# Shaping an antibody against a DUF2789 protein

The surface this antibody Fv covers is a patch of helices and loops on a DUF2789 domain-containing protein from Pseudomonadaceae.

Target: MEMPIRNLSTLFDQLGLQSDPSSIDTFIGSHMLSDDVAVSEAPFWTPAQATLLKEELLEDADWAPIVDELNERLHPRH

Starting design: VH: QVQLQESGPGLVAPSQSLSITCTVSGFSLTDGSVNWVRQPPGKGLEWLGMISKGGTTYYNSALKSRLSISKDNSKSQVFLKMNSLHTDDTARYYCARSRGIFIKYWGQGTTLTVSS VL: DIVLTQSPASLSASVGETVTITCRASGNLYREIAWYQQKQGKSPQLLVYYFSGKEDGVPSRFSGSGSGTQYSLKINSLQPDDFGSYYCQHHESSVTTFGGGTKLEIK

Co-folded model of the target and the binder:
């Protein structure tokens, strides 16, 4: 039995967002966060999206690295 | 109510292997991850590793070569195995469940003494 | 890997004093930090999550603060029940890191 694929695209699917590379890049470019705001606490999530991130995805060690990848991409590089 | 309880051998000779069982209740192992943390006498907390709800394991890089974590979802049990024990492995061993990215539910811990 | 350095390693204080324990990180935590209290002979207990959120039942005299790489736990007006050890914690990419701990002793 093959393991489910987990990447940014499948993360965006879980969040109900368009998940093609261009849509992901557009989302990231328009939703940059300040250094004090983790992705799970971002103001632009719906309540359902925020709950999914906090209660299901970050608690799941198989998803947490992907959520952390999105977190890095949503923050200005230094 | 979420509960975790550790069960282990208590005393083990050097060079042997450790096996500790964590029995959980109040949640399914398919819905939550379990961490292992140890604490040598008089010292701080050291995270050992975890097993995800899907069965993927992650380990403290310094100990990875000696550790194995597994589980049996149907028995609500998580297992910690550590090979090639030395006296430095004497500690209290906890299993603990996360809530989000923080560890919220802790077992009472079980003491392992490694002594010849 | 993120390293968490707590200071002080130990601290003696009297009932009624205010103390501050610090946790310094080798990289930005994005305020994803927790604080734990461990009383002698007991399991650790979560006090503060996401830098400043308090668990149910945690007294108002405990407060967490900080940003970036610098975080603090403040305990106002120490009570006898507050003595023990305190740990900060961060989680990144399924790896958990604890600070080295701060032992708070009665003077």

Every structure and every effect on binding here is computed, not measured. Binder residues carry H: (heavy chain) or L: (light chain) and are numbered sequentially along each chain; unprefixed residues are the target's. Each candidate is built on the working design, the best so far, and replaces it only by outperforming it.

## The light-chain loops and their heavy-chain partners

What does L:S94→G do in CDR-L3? It is predicted to weaken binding. Neither this candidate nor the starting design has a reliable placement on the target, so contacts offer no explanation.

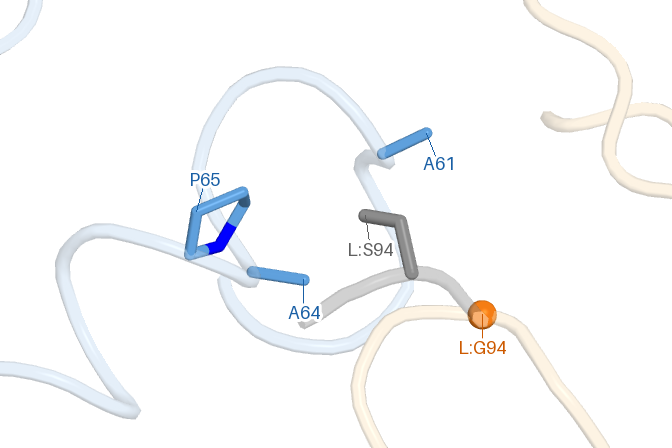
L:S94→G near A61, A64 and P65, with the old side chain gray, the new orange and target residues blue. Each close-up shows one of several predicted models, with close polar atoms joined by dashes; only those that persist from model to model count as bonds in the text.

How does H:G100→I + L:Y30→R fare? It comes out behind in the prediction. With these changes to CDR-H3 and CDR-L1, the binding position remains uncertain and the cause unclear.

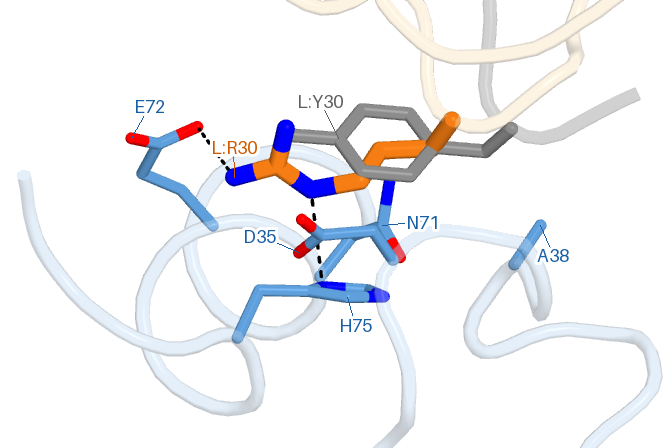
L:Y30→R near D35, A38, E72 and H75.

What about L:N28→F + L:Y30→R + L:H91→R? Predicted binding is stronger, and this becomes the working design. A defined interface appears: L:F28 rests against H78, while L:R30 contacts A38, hydrogen-bonds to H75 and forms a salt bridge with E72. In CDR-L3, L:R91 hydrogen-bonds to the L58 backbone. Arginines plausibly suit this acidic target, though no single mutation can be credited.

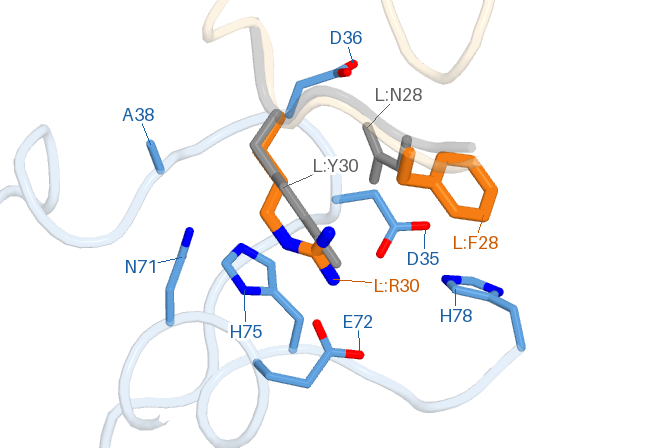
L:Y30→R + L:N28→F near D35, E72, H75 and H78.

What follows from H:S33→R + H:Y58→I + L:E32→Y? The candidate is far inferior by the score, and its placement becomes uncertain. Previously, H:S33 in CDR-H1 grazed E59, L:E32 in CDR-L1 lay against A38, and H:Y58 in CDR-H2 hydrogen-bonded to D62 and the A61 backbone. Isoleucine cannot make those bonds, which may contribute.

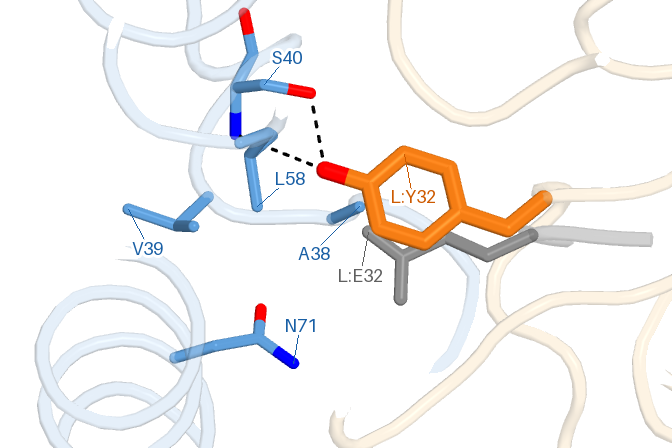
L:E32→Y near A38, S40, L58 and N71.

## CDR-H3 and the neighbouring loops

What does H:S98→L + H:G100→I bring? The pair is predicted to boost binding greatly and is carried forward. H:L98 only brushes E59, as serine did. Where glycine hardly reached the target, H:I100 leans on K54 and E55 and hydrogen-bonds to E59 through its backbone. Elsewhere, H:K53 switches its salt bridge from E59 to D60, L:S93 meets P65, and L:R30 loses its bridge to E72. Fuller packing may explain the gain, but H:G100→I also featured in an earlier losing pair, so context seems to matter.

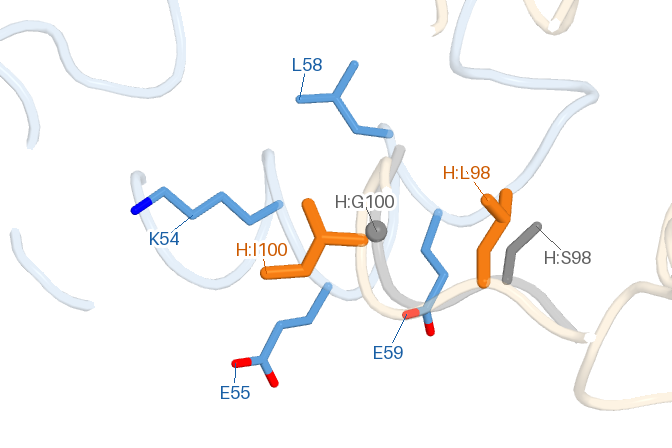
H:G100→I + H:S98→L near K54, E55, L58 and E59.

How does H:R97→K + H:R99→Y + L:R31→Y perform? Predicted binding is much weaker, with no dependable placement. H:R97 had skimmed E59, H:R99 had formed a salt bridge with E55, and L:R31 had touched D36. Removing two positive charges that face acids is a plausible cause.

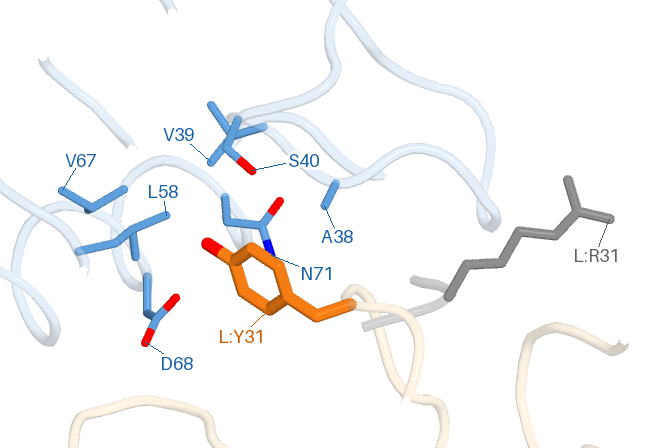
L:R31→Y near A38, L58 and D68, with the candidate laid onto the earlier design's pose.

And L:E32→Y + L:Y50→S? It falls far behind in the prediction, again without a settled position. L:E32 sat against A38, close to the like-charged D68, and L:Y50 in CDR-L2 rested on E41. Any relief of repulsion is apparently outweighed. Both candidates with L:Y32 lose their placement, but neither isolates it.

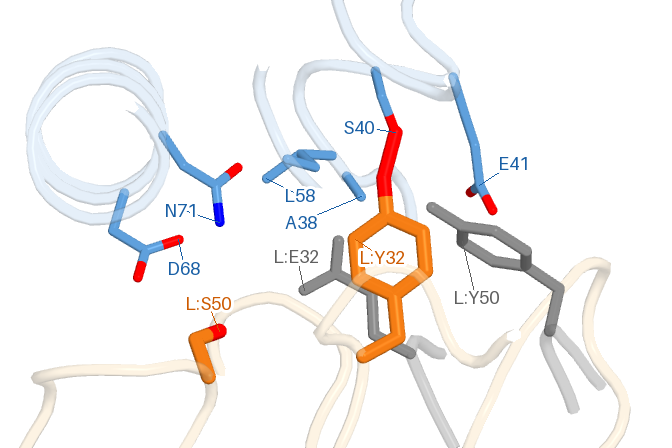
L:E32→Y + L:Y50→S near A38, E41 and D68.

Where does H:L98→V + H:I101→P + L:S94→D lead? It is predicted to diminish binding sharply, leaving no trustworthy pose. H:L98 had little contact, but H:I101 lay against L58, and L:S94 touched A61 and hydrogen-bonded to its backbone. Proline may distort CDR-H3, and aspartate may be repelled by nearby acids.

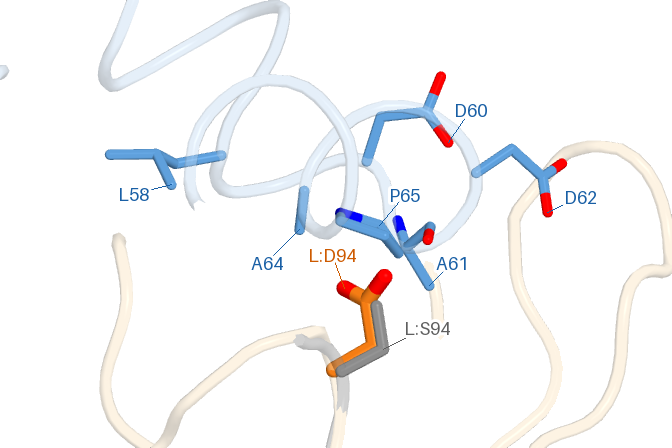
L:S94→D near D60, A61 and D62, with the candidate laid onto the earlier design's pose.

## Around the D60–D62 loop

What happens with H:T56→V in CDR-H2? Predicted binding is weaker. Threonine hydrogen-bonds to D62, whereas the similarly sized valine merely touches it, and H:I100 also loses contact with E55. This lone mutation suggests that D62 prefers a hydrogen-bond donor here.

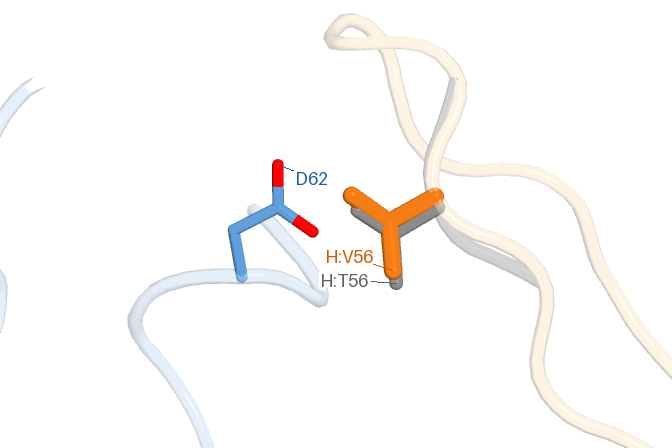
H:T56→V beside D62.

How does H:T56→N + H:I100→R + L:S94→G compare? It is inferior by the score. H:N56 keeps the D62 hydrogen bond. H:R100 forms a salt bridge with E55 but brings positive charge close to K54, and L:G94 loses the bond to A61. H:R97 gains a bridge to E59, while H:K53 loses its own to D60 and H:Y58 its bond to A61. The new charge pairs seemingly fail to offset a looser hold on this loop.

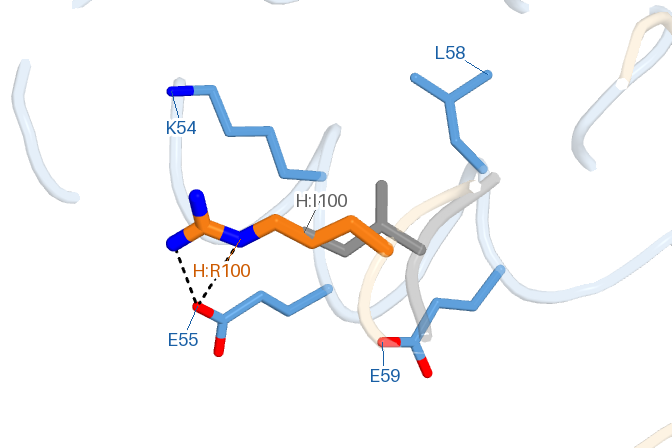
H:I100→R near K54, E55, L58 and E59.

What does L:S94→M do alone? It is predicted to weaken binding greatly. Methionine touches more of the target, reaching A61, A64 and P65, but forfeits serine's hydrogen bond to the A61 backbone. The bonds from H:S52 to D62 and from L:R30 to the D35 backbone also go, although other contacts form. A small, well-placed hydroxyl appears to matter more than added surface.

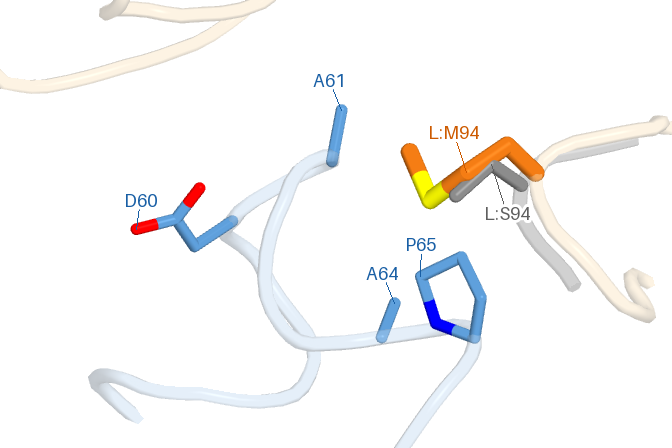
L:S94→M near D60, A61, A64 and P65.

And H:S33→G? It comes out ahead in the prediction and joins the working design. Serine only grazed E59, and glycine makes no lasting contact, so the contacts do not explain the gain. Extra room or flexibility might help, which would fit the earlier loss with bulky arginine among the changes.

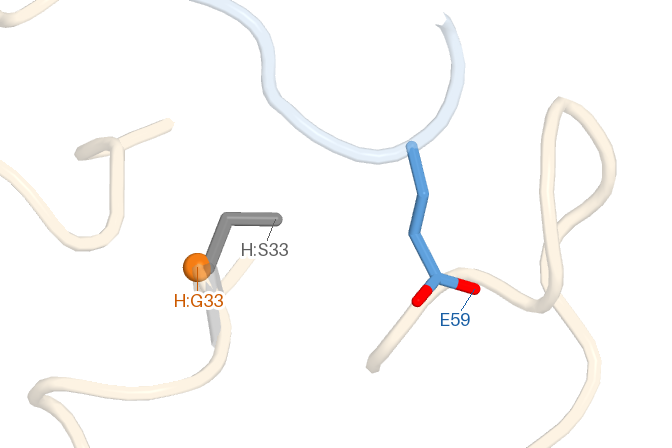
H:S33→G beside E59.

What comes of H:G54→E + L:S93→G + L:S94→G? Predicted binding is far weaker, and the antibody sits differently. L:S93 had touched P65 and bonded through its backbone to D68; the glycine bonds to E41 instead. L:G94 loses A61, and H:E54 has no stable contact where glycine had skimmed D62. Charge repulsion and a floppier CDR-L3 could both contribute.

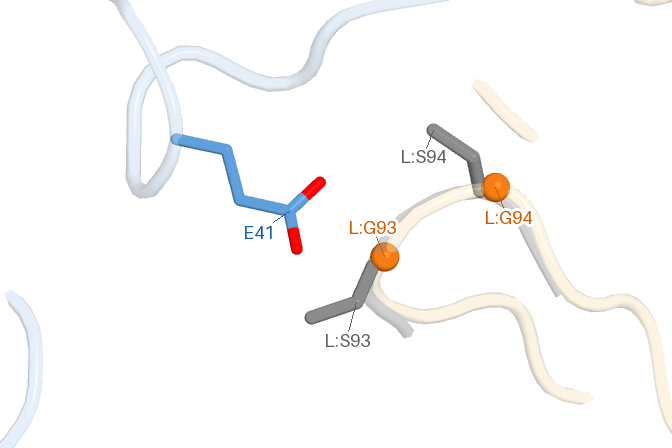
L:S93→G + L:S94→G near E41, with the old binder laid onto the new pose.

How does H:G54→I + H:Y58→W + L:R31→K turn out? Predicted binding is essentially unchanged, so the working design stays. H:I54 adds packing against D62, H:W58 covers A61 and D62 without tyrosine's hydrogen bonds, and L:K31 keeps the D36 contact. H:R99 also gains a salt bridge to E59. Gains and losses may cancel.

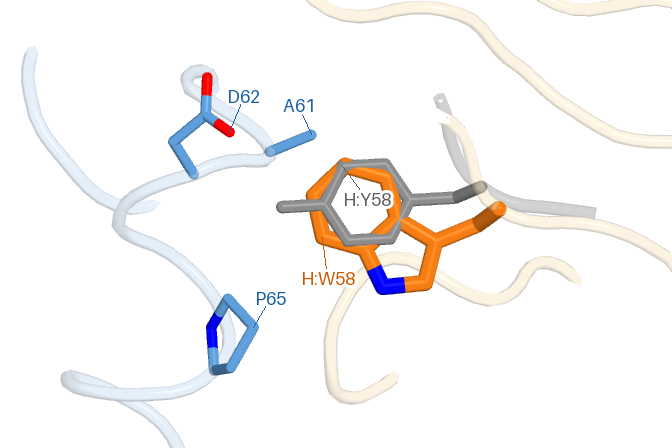
H:Y58→W near A61, D62 and P65.

## CDR-L3 and the outer contacts

What is the effect of H:R99→K + L:R91→F + L:S93→G? The candidate is far inferior by the score and cannot be placed reliably. The original residues engaged E55, the L58 backbone, and P65 and D68, respectively. Lysine retains the charge, but phenylalanine cannot replace arginine's hydrogen bond, one possible cause among the three.

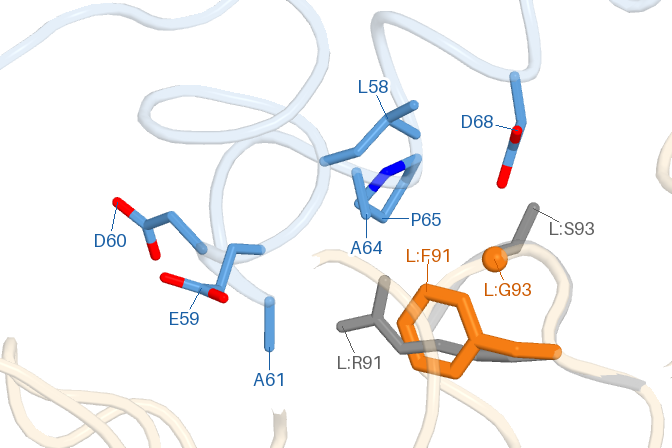
L:R91→F + L:S93→G near L58, P65 and D68, with the candidate laid onto the earlier design's pose.

What about L:S93→K? It comes out about level in the prediction and is not adopted. Lysine keeps the backbone bond to D68 and trades the P65 contact for packing on D68 and a salt bridge with E72. An extra charge pair need not bring a net gain.

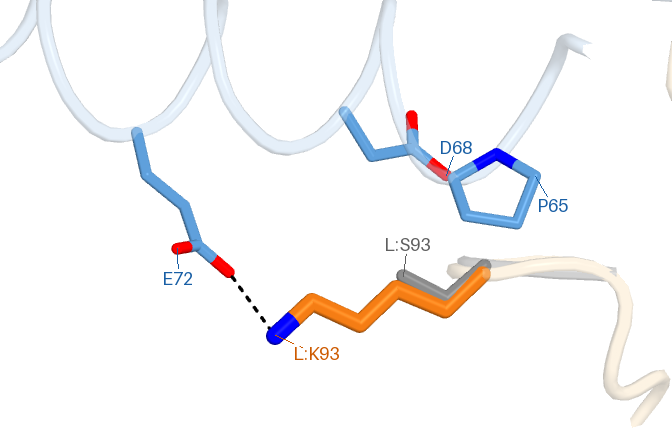
L:S93→K near P65, D68 and E72.

How does H:I100→W + L:R30→Y + L:S94→G fare? It is predicted to diminish binding substantially. H:W100 still touches K54 but loses E55 and the backbone bond to E59. L:Y30 hydrogen-bonds to E72, giving up arginine's salt bridge and hydrogen bond with D35, and L:G94 no longer bonds to A61. With several anchors disturbed, the blame cannot be divided.

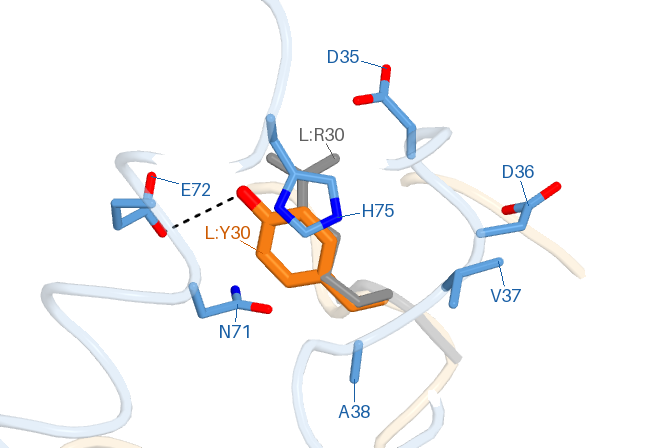
L:R30→Y near D35, A38, E72 and H75.

## The assembled interface

The best design carries H:S33→G + H:S98→L + H:G100→I + L:N28→F + L:Y30→R + L:H91→R. Its predicted binding is far stronger than the starting design's, and its interface is confidently modelled.

Final design: VH: QVQLQESGPGLVAPSQSLSITCTVSGFSLTDGGVNWVRQPPGKGLEWLGMISKGGTTYYNSALKSRLSISKDNSKSQVFLKMNSLHTDDTARYYCARLRIIFIKYWGQGTTLTVSS VL: DIVLTQSPASLSASVGETVTITCRASGFLRREIAWYQQKQGKSPQLLVYYFSGKEDGVPSRFSGSGSGTQYSLKINSLQPDDFGSYYCQHRESSVTTFGGGTKLEIK

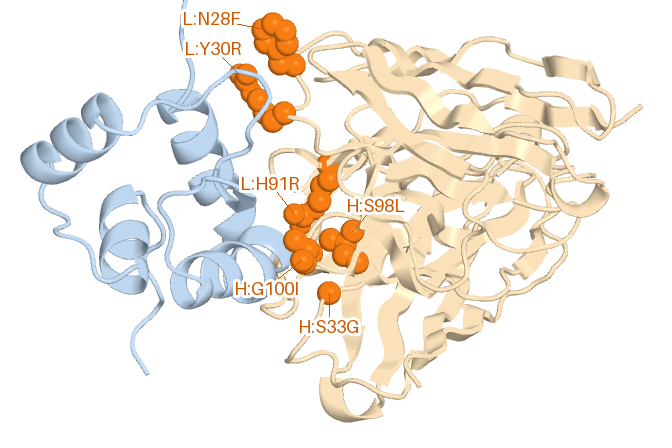
The whole final complex, target pale blue and binder pale orange, with side chains that differ from the start as orange spheres.

The predictions favor hydrogen-bond donors around A61 and D62: small hydroxyls at H:S52, H:T56 and L:S94, supported by H:Y58. They favor aliphatic side chains at H:I100 and H:I101 against K54, E55 and L58, and glycine at H:G33. Positive charges meet specific acids, with L:R30 at D35, H:K53 at D60 and H:R99 at E55, while L:R91 holds the L58 backbone. L:S93 also tolerates lysine.

The clearest changes to avoid are nonpolar replacements for H:T56 or L:S94. Evidence from combined mutations also argues against glycines at L:S93 and L:S94, added acids near D60 and D62, tyrosine at L:E32, and arginine or tryptophan at H:I100.